Reshaping a nanobody against a cyanobacterial DUF86 protein

An aspartate on one of the target's helices stood out at this site, because a whole run of backbone in the starting nanobody's CDR2 loop made hydrogen bonds to it. The target was a DUF86 domain-containing protein from Cyanophyceae, possibly one domain of it. No affinities were measured: all structures and outcomes here are computed predictions.

Target sequence: MNRDKSSLLDIFNAANRVLQFAKGMDKSVLATNEEKQSAILYQIIIIGEATKRLSPEFRSQYPEIPWKDIAGMRDILVHQYDKINATTLWDVVEKDIPELLELLNCLFPDFR

Starting nanobody (VHH): EVQLVESGGGLVQAGGSLRLSCVASGINLEDNTLAWYRQPPGNERDWVATIGEYWTYYADSVKGRFTVSRDNAKNTLYLQMNSLEPEDTATYYCWDSDNKIWGQGTLVTVSS

Co-folded model of the target and the binder:
Amino acid sequence: MNRDKSSLLDIFNAANRVLQFAKGMDKSVLATNEEKQSAILYQIIIIGEATKRLSPEFRSQYPEIPWKDIAGMRDILVHQYDKINATTLWDVVEKDIPELLELLNCLFPDFR
Amino acid sequence: EVQLVESGGGLVQAGGSLRLSCVASGINLEDNTLAWYRQPPGNERDWVATIGEYWTYYADSVKGRFTVSRDNAKNTLYLQMNSLEPEDTATYYCWDSDNKIWGQGTLVTVSS
């Protein structure tokens, strides 16, 4: 299996787990549920590490994908003093993860 | 050497608008995650907005009123502030998350 294909699969699976973990939640519920916040953050870390494993050549072929933002989502979510920013976490779950999945499905429709 | 220099602060009446600039040198903004923070008089520094390569995030208190953007040709980060209220009075700081460097700050005073 190509390492880039394996890393893409890891991104797909972790992104879908984010959506599954957040299913049925709203912003206020997620903001107070530290167990879910930690579980979702762990999946976001997986997405970032898998993105870093993609070859520079592969990433350069798809400049429409925000590779640096994807790889750095953890850093955006954890500001000073290692606290999770609940507002940003909700934005990632509600907007960024669905956008990522839409982009990946559009560009790699036969991958799965 | 990395430097961040804010400008554009001043006195403005409530309901007014102001655009802050943060000019970076020694770094390419396209590669870095940057943020705006503000420190109201007598209070701690609060997060306002973050911009990555493509994705942006806002504190709840400013959503819909403030817009963060960047101009890569000018190596400049902007904060457009609309519908200003006295509670927005603060010193506004630019923050480079990658290099861990603050700007000097620019004072915004919103009069009623």

Numbering runs sequentially along each chain and follows no antibody scheme. The aspartate was the target's Asp69, held by the backbone of binder Glu53, Tyr54 and Trp55. Nearby, binder Asp98 formed a salt bridge with target Lys68, while framework residues reached target Lys27, His79, Asn85, Thr87 and Asp91. In each round a script made changes to the best binder so far, called the parent, and the variant was compared with it.

Round 1. The verdict on Trp55→Tyr was reduced predicted binding. In the parent, this CDR2 tryptophan lay against target Pro66, Asp69, Ile70, Met73 and Asp96. The variant could not be placed reliably, so its contacts were unknown. Tyrosine is aromatic too, but smaller and more polar, and I would infer that it covered this partly hydrophobic patch less well than the fused rings of tryptophan. The starting design remained the parent.

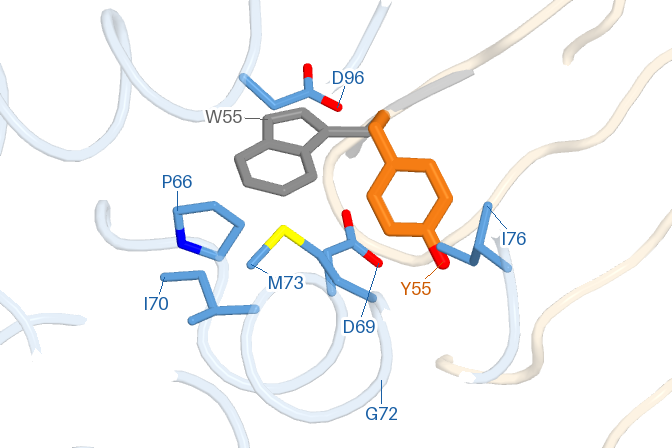
Trp55→Tyr overlaid on the parent's pose near target Pro66, Asp69, Ile70 and Met73, with the old side chain gray, the new one orange and target residues blue. Throughout, dashed lines are the polar contacts of just the one model drawn; the description keeps to bonds found in a majority of the models.

Round 2. Trp55→Leu + Tyr57→Phe may have made the binder less potent than the parent, going by the prediction. Tyr57, also in CDR2, had rested against target Ile76, Thr88, Asp91, Val92 and Asp96, and hydrogen-bonded to Asp96. Phenylalanine lacks the hydroxyl, and leucine offers far less surface than tryptophan. Either loss could have mattered, but no dependable pose emerged, and the pair was dropped.

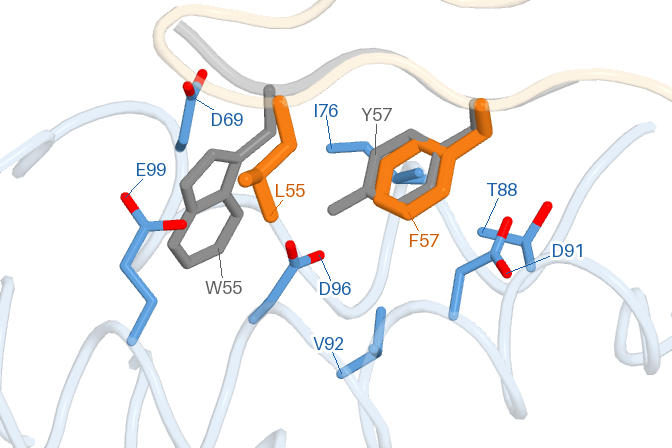
Trp55→Leu + Tyr57→Phe overlaid on the parent's pose, with target Asp69, Ile76, Val92 and Asp96.

Round 3. For the Asn32→Phe + Glu53→Asp variant, modelled binding probably deteriorated. Asn32 in CDR1 had only grazed target Lys68, while Glu53 leaned on that lysine and sat close to the like charge of target Asp69. Aspartate kept the charge on a shorter side chain, perhaps with less to lay against the lysine. The variant's placement was uncertain, and the bulky phenylalanine could equally have been responsible. Neither change was kept.

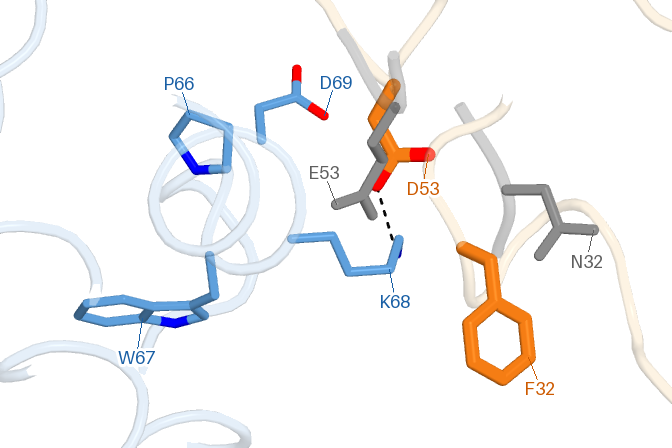
Asn32→Phe + Glu53→Asp beside target Pro66, Trp67, Lys68 and Asp69.

Round 4. The verdict on Glu53→Arg + Trp55→Arg was sharply reduced predicted binding. Positive charges near target Asp69 and Asp96 might look attractive, but these two also removed the tryptophan's broad nonpolar face and put an arginine where Glu53 had touched target Lys68. No trustworthy complex came out, so both explanations were only plausible. The parent stood.

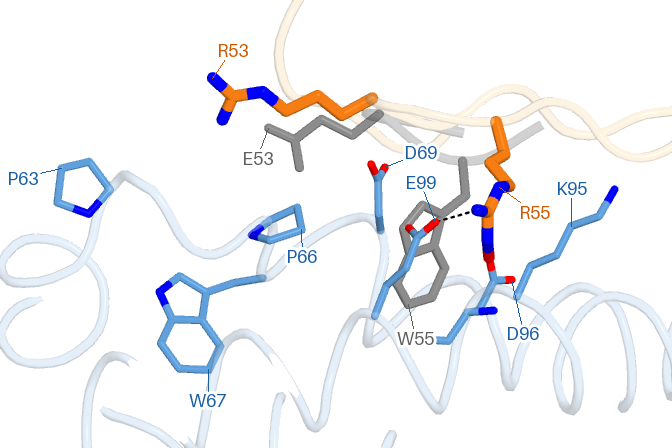
Glu53→Arg + Trp55→Arg with target Pro66, Trp67, Asp69 and Asp96.

Round 5. Asn32→Asp + Tyr57→Phe may have left the binder less potent in the model. An aspartate at 32 could in principle have paired with target Lys68, but there was no reliable pose to show it. As in round 2, the hydroxyl of Tyr57 was gone, which pointed toward its hydrogen bond with target Asp96 being useful. Phenylalanine came with another change both times, however, so this remained an inference. The variant was discarded.

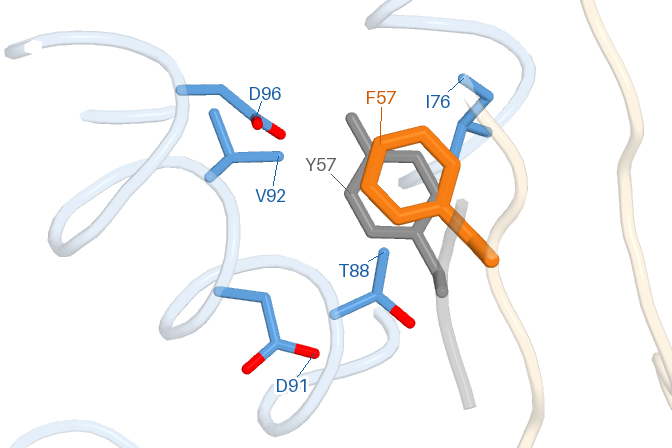
Tyr57→Phe among target Ile76, Thr88, Asp91, Val92 and Asp96.

Round 6. For the Thr33→Ile + Ser97→Asn variant, computed binding probably improved. Thr33 in CDR1 had only brushed target Ile76, whereas the larger, nonpolar isoleucine settled against both Gly72 and Ile76. In CDR3, Ser97 had lacked a consistent partner, and asparagine reached target Asp75 and hydrogen-bonded to it. New hydrogen bonds also linked binder Asn32 to target Lys68 and binder Tyr37 to target His79. Each change seemed to suit its neighborhood, one greasy and one polar, though the credit could not be divided. Both went into the new parent.

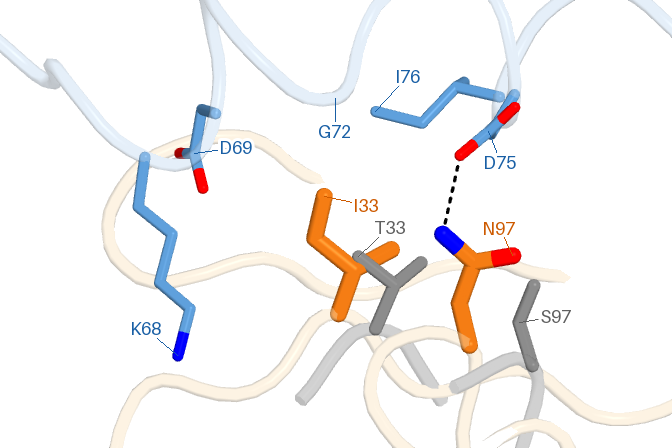
Thr33→Ile + Ser97→Asn facing target Gly72, Asp75 and Ile76.

Round 7. The verdict on Asp31→Ser + Glu53→Tyr was improved predicted binding. In CDR1, Ser31 hydrogen-bonded to target Lys68, as the backbone of Asp31 had done. Tyr53 retained the backbone bond to target Asp69 and added packing against Lys68. An aromatic ring suits the long hydrocarbon stem of lysine, and losing an acid near Asp69 may also have helped, though the two changes were not separated. Elsewhere, binder Ile33, Trp47 and Trp95 gained contact with target Asp75, Thr87 and Gln80 respectively, while binder Asn32, Tyr54 and Asp60 lost hydrogen bonds. This variant became the parent.

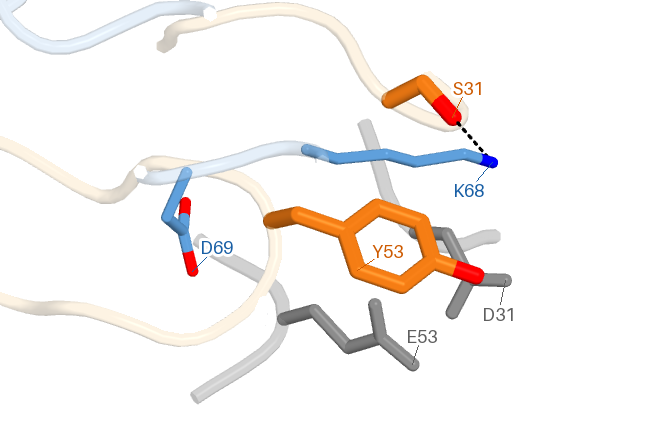
Asp31→Ser + Glu53→Tyr next to target Lys68 and Asp69.

Round 8. Tyr57→Leu + Trp95→Gln may have rendered the binder far less potent, by prediction. Leucine had neither the flat ring that had lain against target Ile76 and Val92 nor a hydroxyl for target Asp96. Glutamine replaced the CDR3 tryptophan that had just come to rest on target Gln80. With two aromatics gone and no credible pose, the loss could not be pinned on either. Both changes were left behind.

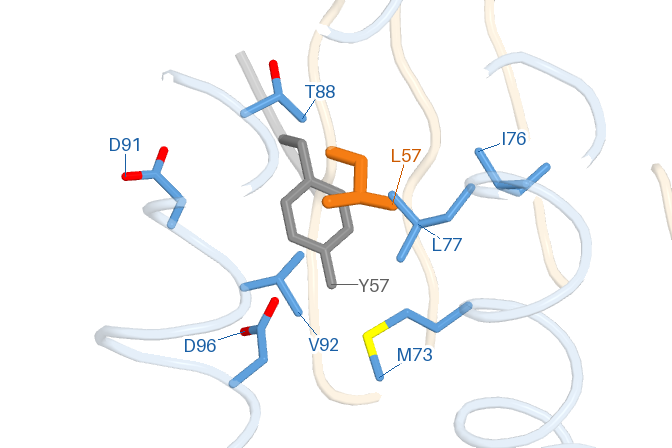
Tyr57→Leu surrounded by target Met73, Ile76, Thr88, Val92 and Asp96.

Round 9. For the Gly52→Ala variant, predicted binding probably improved. This CDR2 glycine had made only glancing contact with target Asp69 and Ile76, and the added methyl group nestled against Ile76. Binder Thr50 also met target His79, binder Tyr54 leaned on Asp69, and binder Asn97 hydrogen-bonded to the backbone of target Asp75. As a lone change, alanine earned the credit, presumably by filling a small gap and perhaps by stiffening the loop. It was carried forward.

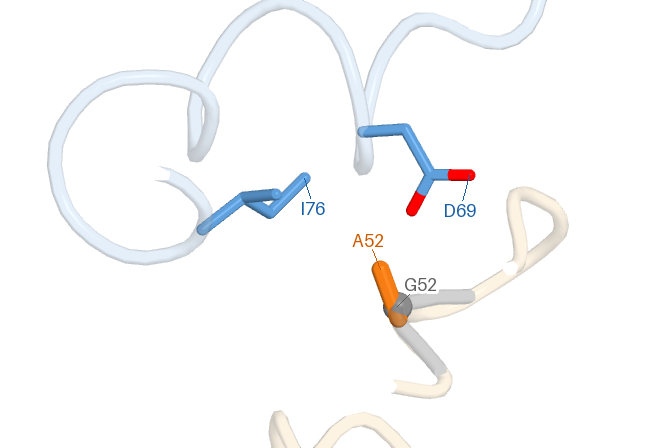
Gly52→Ala beside target Asp69 and Ile76.

Round 10. The verdict on Asn32→Tyr + Leu34→Phe was essentially unchanged predicted binding. Neither CDR1 position had a lasting target contact in the parent. Tyr32 now lay against target Lys68, while Phe34 still found no partner. Binder Tyr53 already covered that lysine, so another ring may have added little. The round 9 design stayed as parent.

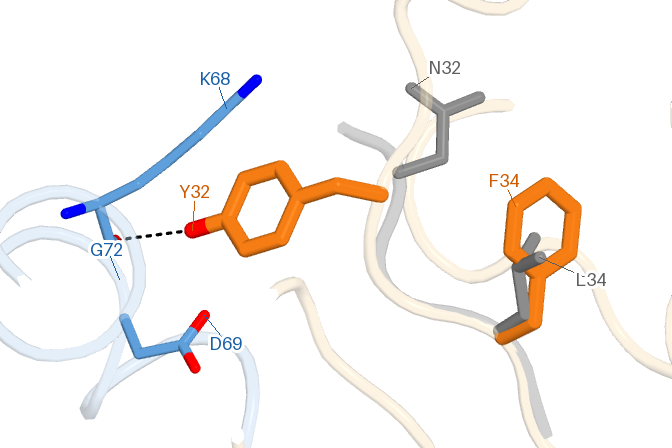
Asn32→Tyr + Leu34→Phe with target Lys68, Asp69 and Gly72.

Round 11. Asn32→Tyr + Thr56→Lys may have left the binder about as potent as the parent in the model. This time Tyr32 touched target Lys68, Asp69 and Gly72 and hydrogen-bonded to the first two, while position 56 in CDR2 stayed out of contact. Binder Asn97 lost its bond to the backbone of target Asp75. That might have offset a gain, but the contacts did not really explain the tie. The parent was retained.

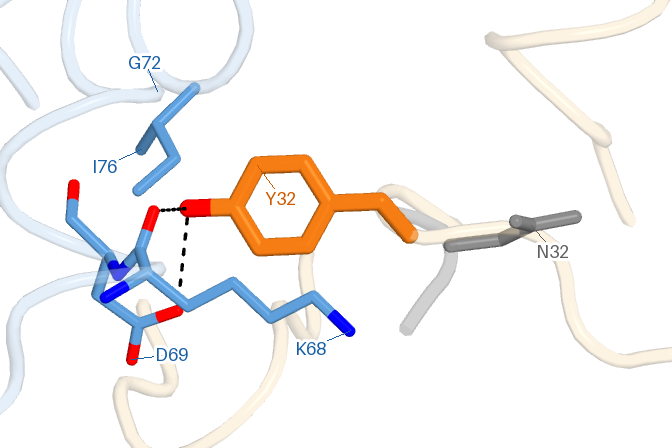
Asn32→Tyr near target Lys68, Asp69, Gly72 and Ile76.

Round 12. For the Leu34→Phe + Thr56→Lys variant, computed binding probably persisted unchanged. Neither position engaged the target consistently before or after, so the extra bulk and charge apparently had nothing to act on. These changes were not adopted.

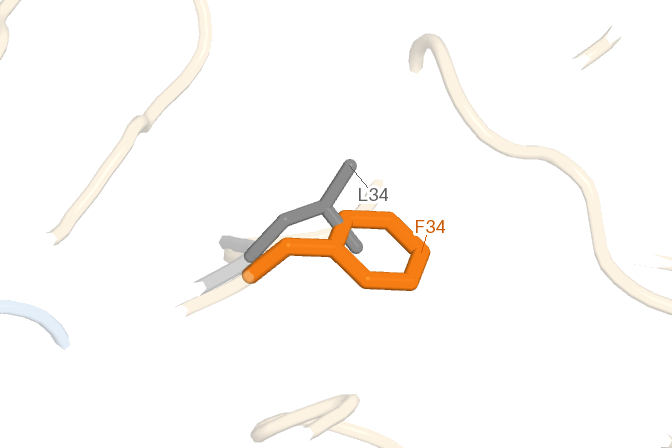
Leu34→Phe, with no target residue close enough to be drawn.

Round 13. The verdict on Ala35→Phe + Asn97→Glu was roughly unchanged predicted binding. At the end of CDR1, Phe35 pressed against target His79, which alanine had scarcely reached. Glu97 still touched target Asp75, but traded the hydrogen bond for a like charge nearby. Binder Ser31 and Ile33 picked up contacts, while binder Thr50 lost target His79 and binder Tyr54 its packing on target Asp69. Better packing and poorer electrostatics may have cancelled out. The parent stayed.

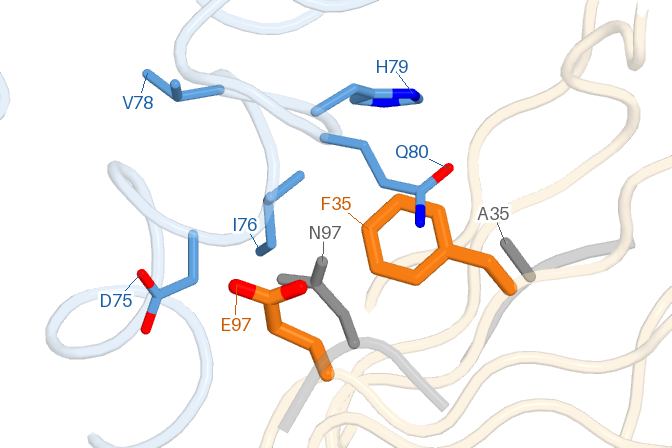
Ala35→Phe + Asn97→Glu facing target Asp75, Val78, His79 and Gln80.

Round 14. Tyr54→Lys may have rendered the binder much less potent, according to the prediction. The backbone bond to target Asp69 survived, but the ring's packing against target Pro66 and Asp69 disappeared, and the lysine formed no salt bridge in return. The hydrogen bonds from binder Tyr37 to target His79 and from binder Asn97 to target Asp75 went too. Aromatic rings stack well on proline, and a flexible, charged chain was apparently a poor substitute. Tyr54 was kept.

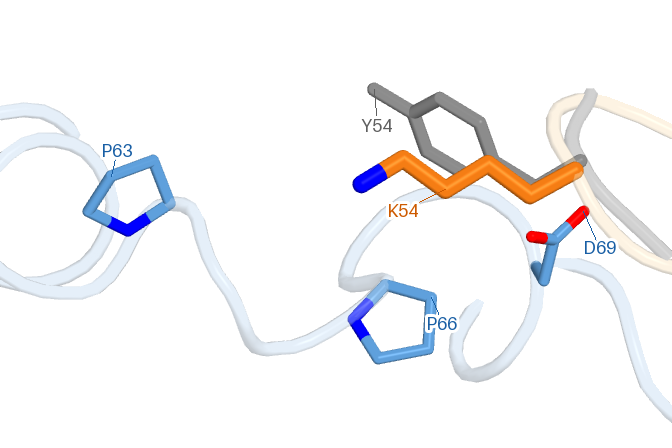
Tyr54→Lys near target Pro63, Pro66 and Asp69.

Round 15. For the Tyr53→Asn variant, modelled binding probably deteriorated a great deal. Asparagine kept the backbone bond to target Asp69 and even added a side-chain hydrogen bond and packing there, but it gave up target Lys68. Contacts shifted at binder Asn32, Ile33 and Trp47, and binder Tyr37 lost its bond to target His79. The ring against the lysine seemed to be worth more than an extra polar bond, which has to compete with water. The parent kept Tyr53.

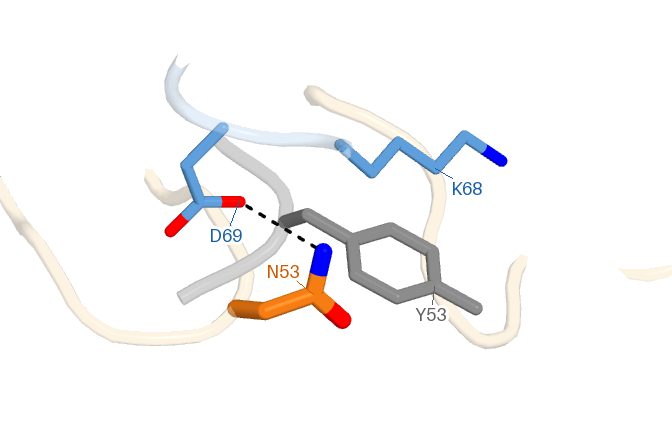
Tyr53→Asn beside target Lys68 and Asp69.

Round 16. The verdict on Ile33→Val + Tyr57→Trp was greatly reduced predicted binding. Valine shortened the side chain that had reached target Asp75 and Ile76. Tryptophan put a larger ring, without the hydroxyl, where tyrosine had fitted among target Ile76, Val92 and Asp96. A gap at one position or crowding at the other was conceivable, but the pose was too uncertain to tell. The pair was rejected.

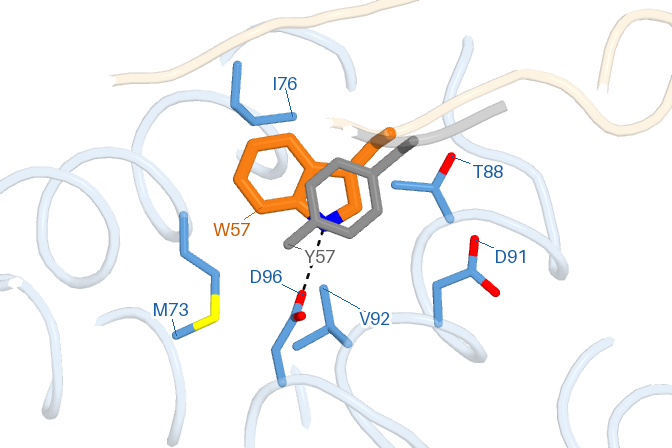
Tyr57→Trp among target Met73, Ile76, Asp91, Val92 and Asp96.

Round 17. Tyr53→Arg + Asn97→Trp may have made the binder far less potent in the prediction. Arginine replaced the ring on target Lys68 with a like charge, echoing round 4, and tryptophan brought bulk where asparagine had bonded to the backbone of target Asp75. The variant could not be positioned with confidence, and neither change could be blamed alone. The parent was unchanged.

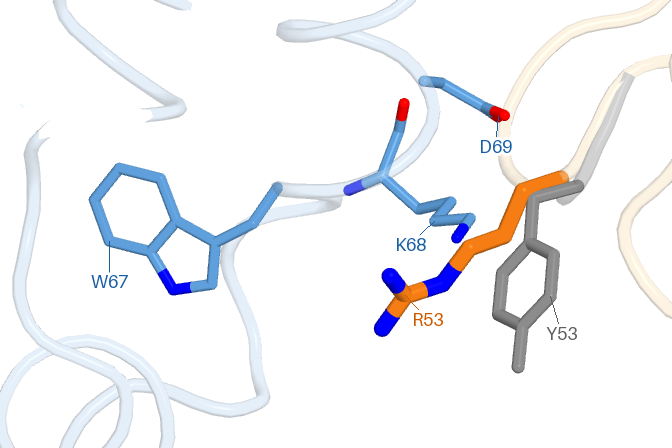
Tyr53→Arg overlaid on the parent's pose, with target Trp67, Lys68 and Asp69.

The best design overall was the one from round 9, carrying Asp31→Ser + Thr33→Ile + Gly52→Ala + Glu53→Tyr + Ser97→Asn. It was predicted to bind far better than the starting nanobody, with a confidently modelled interface.

Final sequence: EVQLVESGGGLVQAGGSLRLSCVASGINLESNILAWYRQPPGNERDWVATIAYYWTYYADSVKGRFTVSRDNAKNTLYLQMNSLEPEDTATYYCWDNDNKIWGQGTLVTVSS

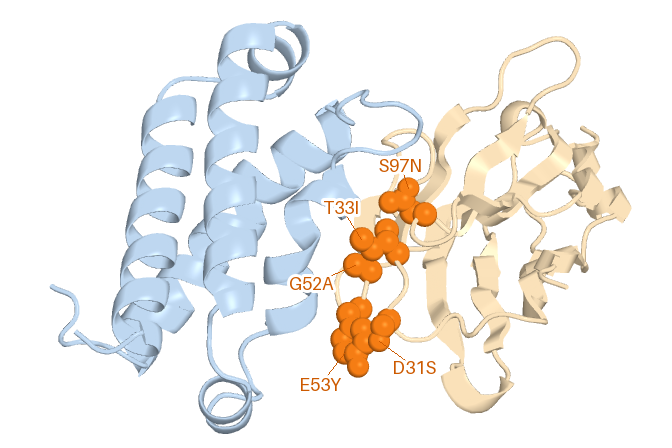
The whole final complex, with the target pale blue, the binder pale orange and the side chains that differ from the start as orange spheres.

For this target, the predictions favored an aromatic CDR2 whose backbone held target Asp69. Single changes supported binder Tyr53 against target Lys68, Tyr54 against Pro66, and Trp55 over Pro66, Ile70 and Met73. Binder Tyr57, between target Ile76, Val92 and Asp96, also looked important, although it was only replaced in pairs. Target Ile76 suited snug nonpolar side chains, namely binder Ala52 and, with less direct evidence, Ile33, while a neutral amide at binder 97 fitted target Asp75. The framework completed the interface, with binder Tyr37 bonded to target His79 and binder Asp60 and Lys63 paired with target Lys27 and Asp91.

The predictions argued against swapping the CDR2 rings for smaller or charged side chains, even where a new hydrogen bond or a nearby acid made that tempting. They showed no benefit from the changes tried at binder positions 32, 34 and 56.